Mutating a nanobody against UPF0145 protein C1880_03110

The target is UPF0145 protein C1880_03110, from the Terrabacteria group.

Target sequence: MIVTSADVVPGQNVQVLGLVRGNIVTSRHIGRDMMAGMKELVGGEIKSYTEMTDQARTVAEDRMIAEAERLGADAVVAMRFSSGSINPGTIEMLAYGTAVKFV

Starting nanobody, numbered sequentially along the chain: QVQLQESGGGLVQAGGSLRLSCAVSGSFGEIRFRDWYRQAPGKQRELVASLLSFGIPTYADSVKGRFTITRDNAKNTVYLQMNSLKPEDTAVYYCHALLRGAGNSDRFEIYWGQGTQVTVSS

Predicted complex (target, then binder):
Amino acid sequence: MIVTSADVVPGQNVQVLGLVRGNIVTSRHIGRDMMAGMKELVGGEIKSYTEMTDQARTVAEDRMIAEAERLGADAVVAMRFSSGSINPGTIEMLAYGTAVKFV
Amino acid sequence: QVQLQESGGGLVQAGGSLRLSCAVSGSFGEIRFRDWYRQAPGKQRELVASLLSFGIPTYADSVKGRFTITRDNAKNTVYLQMNSLKPEDTAVYYCHALLRGAGNSDRFEIYWGQGTQVTVSS
């Protein structure tokens, strides 16, 4: 299965199967055990938050791909990530796109 | 070519235990997730347990507290430890995986194993 942020797959005509999405909700407080003994890096990066949000993007993308598989998709086009604060210390990571079949 | 090979199925008495294994072999970039599904005769295939990226496990309600999914990254193998087995757990168990294609591919590949029979007698 191809996953792309492009609106098309070059050289392919497509049938739209539907919108697909995956999400995860995570909390900075839940990540405390992962951050035990950690130090913030000098230079403005909070490495523990970088790792947490990377994991969230991966899980969200994987859940979106699983939905596309259930539809019989050959690709997900126009794929986007979106993140938002639900409340202080809690974020949602969303992956979404259009599942398509090659014709 | 990528292959998923299940093992560890068999016949066991109710209350017994089995450990299933699923080894991933072949050419691939990374393993994204691995699941266990089961299908009893005359029923639809159902999700039993998932091992999400980074080792996050999830379980169907019918197996919570009895089944445990784990992994050995060095062997590209996922395990399903099945304890306190019931006759209702009798099914063919399938390994299912999402992999990134070999190299820096933008392609994702989905594979199913051939299945392993688990039979729980009363």

Every structure and binding effect described here is a computational prediction, not a measurement.

Round 1 is F108Q, in CDR3, and with it the binder's predicted hold on the target loosens drastically. The binder's Phe108 makes a backbone-to-backbone hydrogen bond with target Met1 and rests against target Val3 and Ile65, spanning a strand and a helix. With glutamine, no reliable bound arrangement emerges. A flexible polar amide is probably a poor substitute for a ring between those hydrophobic side chains. The starting design remains the baseline, the best design so far.

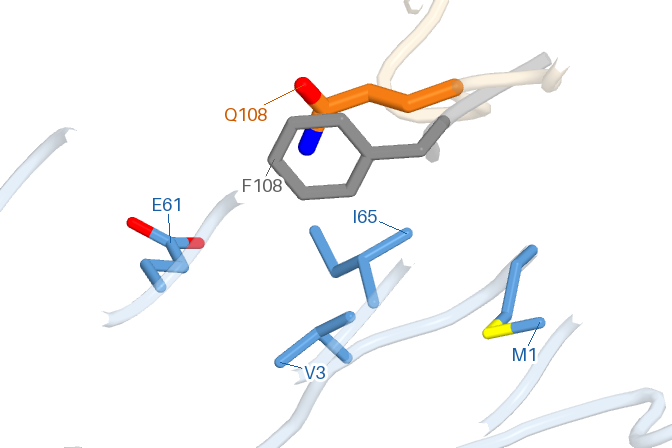
F108Q near target Met1, Val3, Glu61 and Ile65, with the old side chain gray, the new one orange and target residues blue. Here and below, any dashes link polar atoms that lie close in one sampled model; some don't hold up in repeat predictions, and the text doesn't count them.

Round 2 tries S53P, and predicted binding drops sharply. Ser53, in the binder's CDR2, hydrogen-bonds to Asp62 on the target helix, whereas the proline variant cannot be placed with confidence. Proline has neither a hydroxyl nor a backbone NH to donate, and it restricts the loop's shape, so either effect could be responsible. Serine stays.

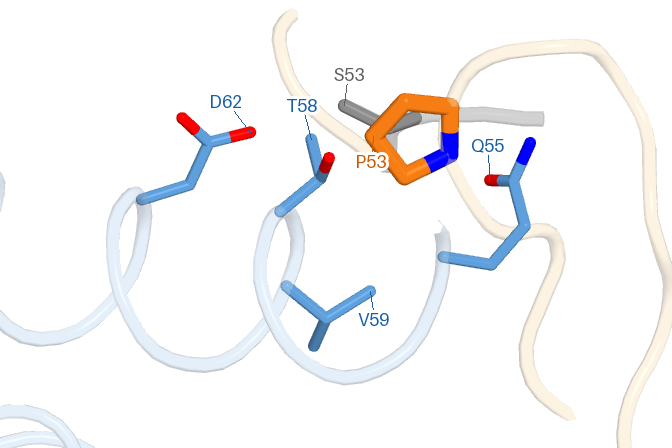
S53P beside target Gln55, Thr58, Val59 and Asp62.

In round 3, the L98F variant is modelled as a much weaker binder. Leu98, in CDR3, lies against target Asp62 and Ile65, and with phenylalanine the position of the nanobody becomes uncertain. A larger, rigid ring may fit poorly against this stretch of helix. The mutation is dropped.

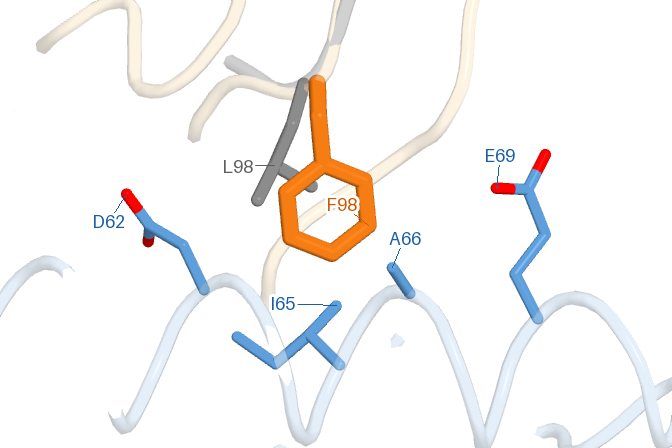
L98F laid onto the earlier design's pose, near target Asp62, Ile65, Ala66 and Glu69.

Round 4 brings in R32K, and the expected hold on the target is far looser. Arg32, in CDR1, forms salt bridges with target Glu61 and Asp62. Lysine keeps the positive charge but yields no convincing complex. Charge alone therefore seems insufficient, perhaps because arginine's broad guanidinium group can serve neighbouring carboxylates in a way that a single amine cannot. Arginine is kept.

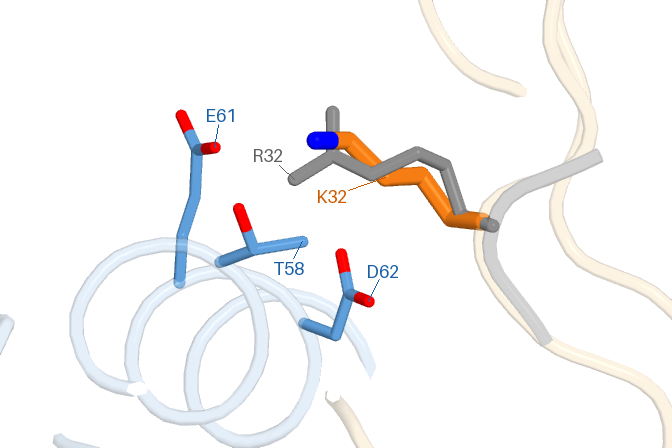
R32K superposed on the earlier design's pose, with target Thr58, Glu61 and Asp62.

With F33V in round 5, predicted binding goes up. This CDR1 position touches target Asp62 both before and after the change. The new contact is elsewhere, as the binder's Asp106 gains a backbone-to-backbone hydrogen bond with target Val3. The smaller side chain may let CDR3 settle against the target strand, though that link is only an inference. F33V joins the baseline.

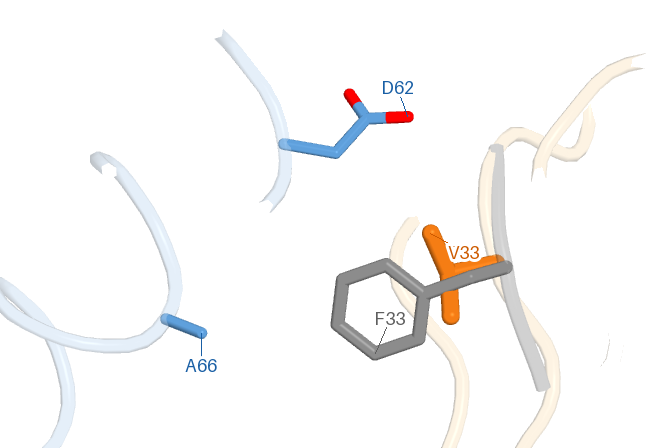
F33V next to target Asp62 and Ala66.

Round 6 tests I110T, which comes out of the modelling as a weaker binder. Ile110, in CDR3, leans on target Glu69. Threonine keeps that contact and adds a hydrogen bond to the same glutamate. The bond may be worth little if water already satisfies the carboxylate, while the lost nonpolar surface could be a real cost. Isoleucine stays.

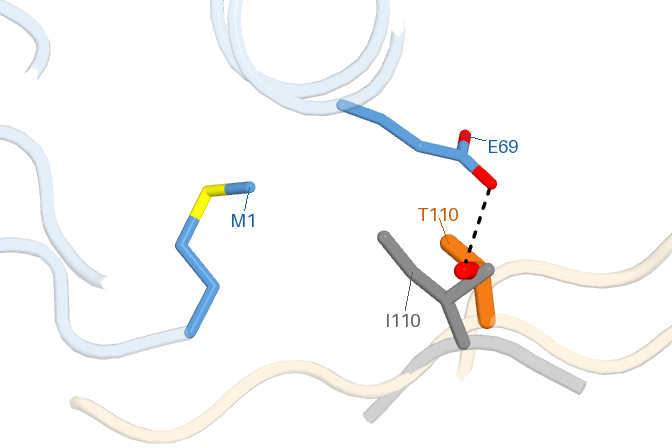
I110T with target Met1 and Glu69.

In round 7, L52E tightens the binder's predicted grip. Leu52, in CDR2, sits against target Val59, whereas glutamate forms a salt bridge with target Arg63. The binder's Phe54 now touches Val59, so that hydrophobic side chain still has a partner. Adding a complementary charge without abandoning the nonpolar contact plausibly explains the gain. L52E is carried forward alongside F33V.

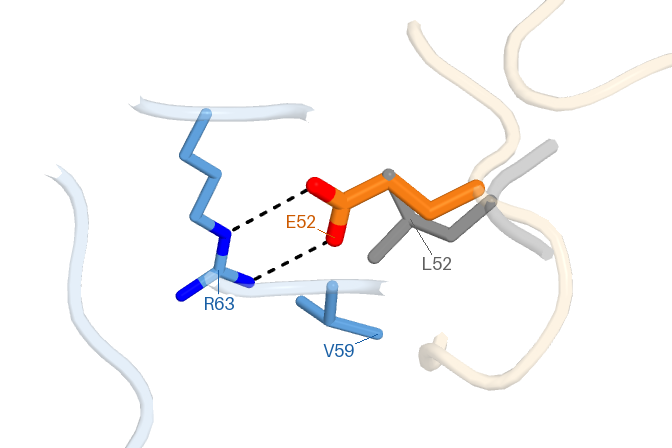
L52E beside target Val59 and Arg63.

Round 8 is R32S, and computed binding falls steeply. In this baseline, the binder's Arg32 lies along target Thr58 and Asp62 as well as pairing with Glu61 and Asp62. Serine is short and uncharged, and the variant has no dependable docked position. Taken with the lysine result, this suggests that the site needs arginine's shape as well as its charge. The baseline is unchanged.

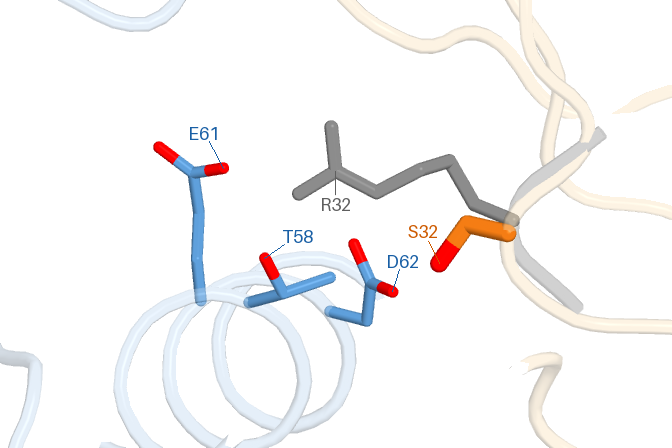
R32S overlaid on the earlier design's pose, near target Thr58, Glu61 and Asp62.

The F108W variant of round 9 is, by prediction, a far weaker binder. Tryptophan keeps the backbone hydrogen bond to target Met1 and touches Val3, Glu61 and Ile65, just as Phe108 does in this baseline. The contacts do not explain the drop, although the bulkier indole may be awkward to accommodate. Phenylalanine stays.

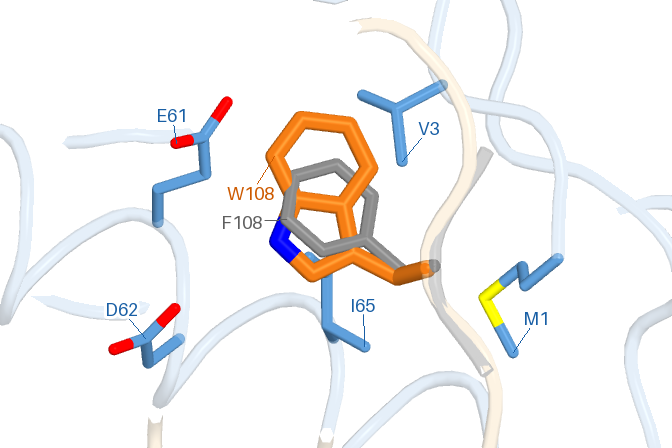
F108W among target Met1, Val3, Glu61, Asp62 and Ile65.

Round 10 introduces I110N, and the modelled hold on the target weakens greatly. The binder's Ile110 has its contact with target Glu69, but the asparagine variant settles into no trustworthy pose. As with threonine, trading a hydrophobic side chain for a small polar one appears to be costly here. It is not kept.

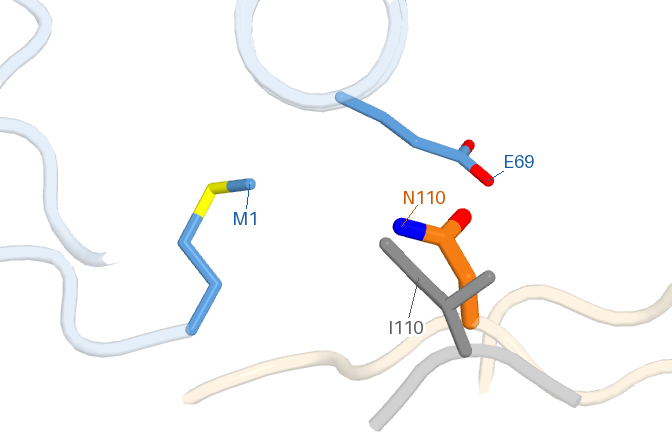
I110N placed on the earlier design's pose, with target Met1 and Glu69.

Round 11 returns to L98F, now alongside F33V and L52E, and predicted binding goes down. This time there is a pose to inspect. Phenylalanine touches target Asp62 and Ile65 as leucine does, and the binder's Ser53 recovers a hydrogen bond to Asp62 that the current baseline lacks. Those contacts do not account for the loss, but the ring fares worse in both backgrounds, which points to shape. Leucine remains.

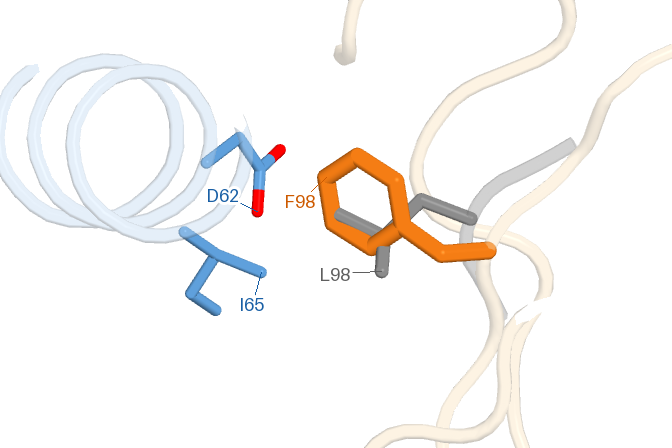
L98F against target Asp62 and Ile65.

In round 12, the I110Y variant is modelled as a stronger binder. Tyrosine lies against target Glu69, as isoleucine does. Nearby, the binder's Glu109 gains a hydrogen bond to the backbone of target Met1, while its His96 loses a hydrogen bond to Glu69 and its Phe108 loses touch with Glu61. The broad ring may cover the glutamate's side chain better and shift CDR3 toward the start of the target chain. I110Y enters the baseline.

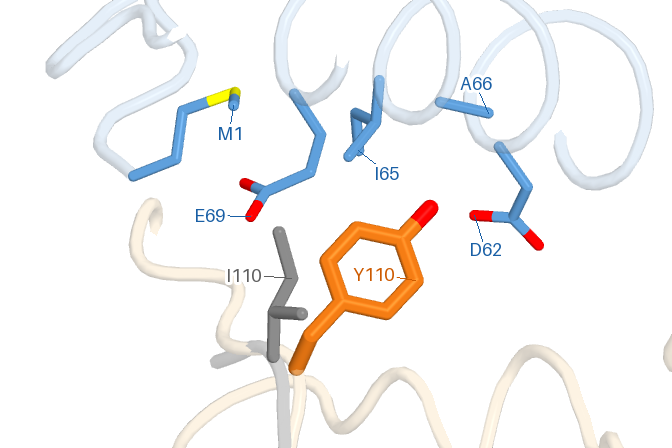
I110Y near target Met1, Asp62, Ile65, Ala66 and Glu69.

With Y110T in round 13, the binder's hold is predicted to loosen. Threonine again touches target Glu69 and hydrogen-bonds to it, where tyrosine only rests against it. It has now lost to both isoleucine and tyrosine, supporting the idea that side-chain surface matters more here than this bond. Tyrosine stays.

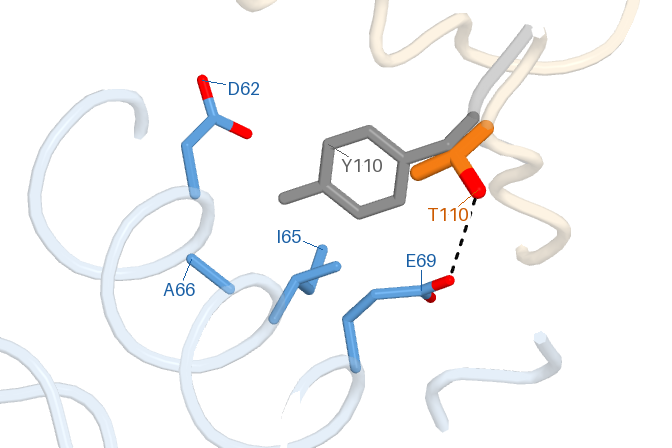
Y110T with target Asp62, Ile65, Ala66 and Glu69.

Round 14 tries L98I, and expected binding goes down a long way. The binder's Leu98 contacts target Asp62 and Ile65, whereas isoleucine contacts Ile65 and Ala66. Elsewhere on the binder, His96 regains its hydrogen bond to Glu69, but Arg32 leaves Thr58 and Glu109 loses its bond to Met1. Isoleucine is the same size as leucine and branches closer to the backbone, which seems enough to disturb the fit on both helix and strand. The baseline keeps leucine.

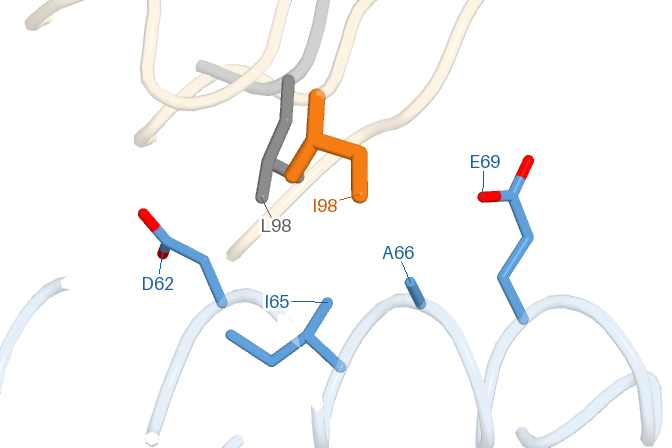
L98I alongside target Asp62, Ile65, Ala66 and Glu69.

Round 15's variant, Y110S, looks like a weaker binder in the model. Serine hydrogen-bonds to target Glu69 but gives up the close packing that tyrosine provides. Once more, a small polar residue apparently cannot make up for the missing surface, so the mutation is set aside.

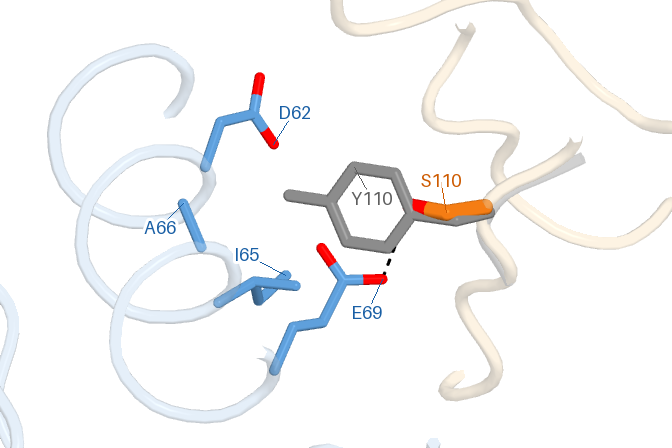
Y110S near target Asp62, Ile65, Ala66 and Glu69.

With F108Y in round 16, the predicted hold on the target stays about the same. Tyrosine preserves the backbone hydrogen bond to target Met1 and the contacts with Val3 and Ile65, and adds a hydrogen bond to Glu61. Set beside glutamine and tryptophan, it suggests that a single aromatic ring is what fits, with the hydroxyl merely tolerated. The baseline retains phenylalanine.

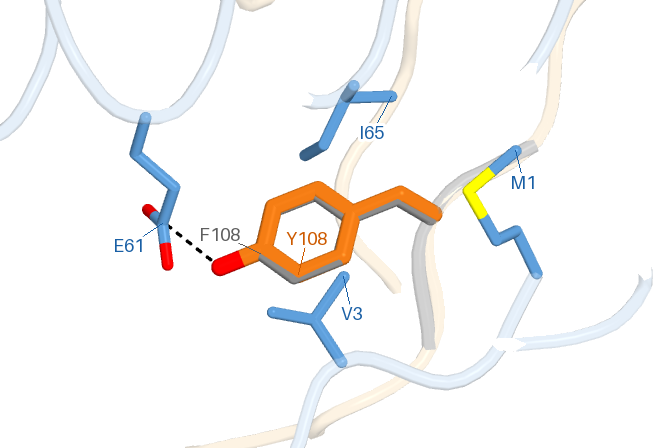
F108Y with target Met1, Val3, Glu61 and Ile65.

Round 17 is F54N, and computed binding essentially stays put. Phe54, in the binder's CDR2, covers target Gln55, Thr58 and Val59. Asparagine still reaches Gln55 and Val59 but not Thr58. The ring thus appears dispensable, though replacing it brings no clear gain, and the baseline stands.

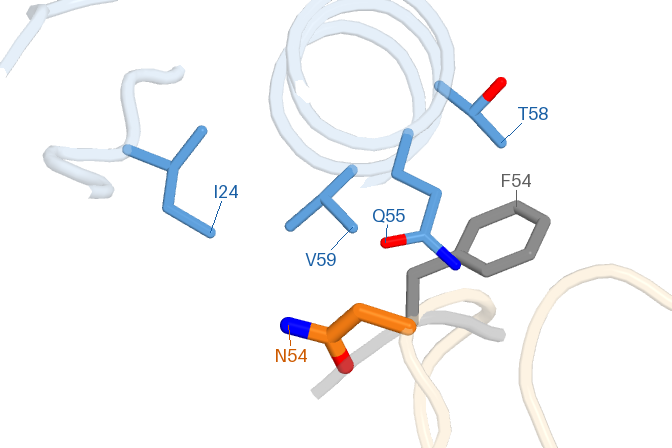
F54N near target Ile24, Gln55, Thr58 and Val59.

The best design overall is F33V+L52E+I110Y, which has a confidently modelled interface and is predicted to bind far better than the starting nanobody.

Final sequence: QVQLQESGGGLVQAGGSLRLSCAVSGSFGEIRVRDWYRQAPGKQRELVASLESFGIPTYADSVKGRFTITRDNAKNTVYLQMNSLKPEDTAVYYCHALLRGAGNSDRFEYYWGQGTQVTVSS

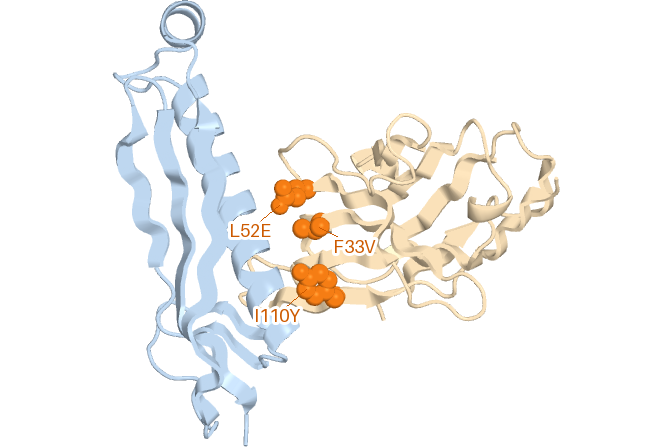
The whole final complex, with the target pale blue, the binder pale orange and the side chains that differ from the start as orange spheres.

The predictions favor a binder that engages both the target's helix, from Gln55 to Glu69, and its N-terminal strand. On the helix, they favor arginine at binder position 32 for the acidic pair Glu61 and Asp62, valine over phenylalanine at 33, glutamate at 52 for Arg63, and leucine at 98 against Asp62 and Ile65. Position 110 does best with a large side chain against Glu69, with tyrosine ahead of isoleucine. Position 54 accepts either phenylalanine or asparagine.

Along the strand, the favored design has the binder's Asp106, Phe108 and Glu109 hydrogen-bonding to the backbone of target Val3 or Met1, and its Arg107 resting on target Ile2. Position 108 needs a single aromatic ring, phenylalanine or tyrosine, spanning target Val3 and Ile65.

The predictions argue against lysine or serine at 32, proline at 53, phenylalanine or isoleucine at 98, glutamine or tryptophan at 108, and small polar residues at 110. At the positions tested, a well-fitting side chain generally appears to be worth more than an extra hydrogen bond to one of the target's carboxylates.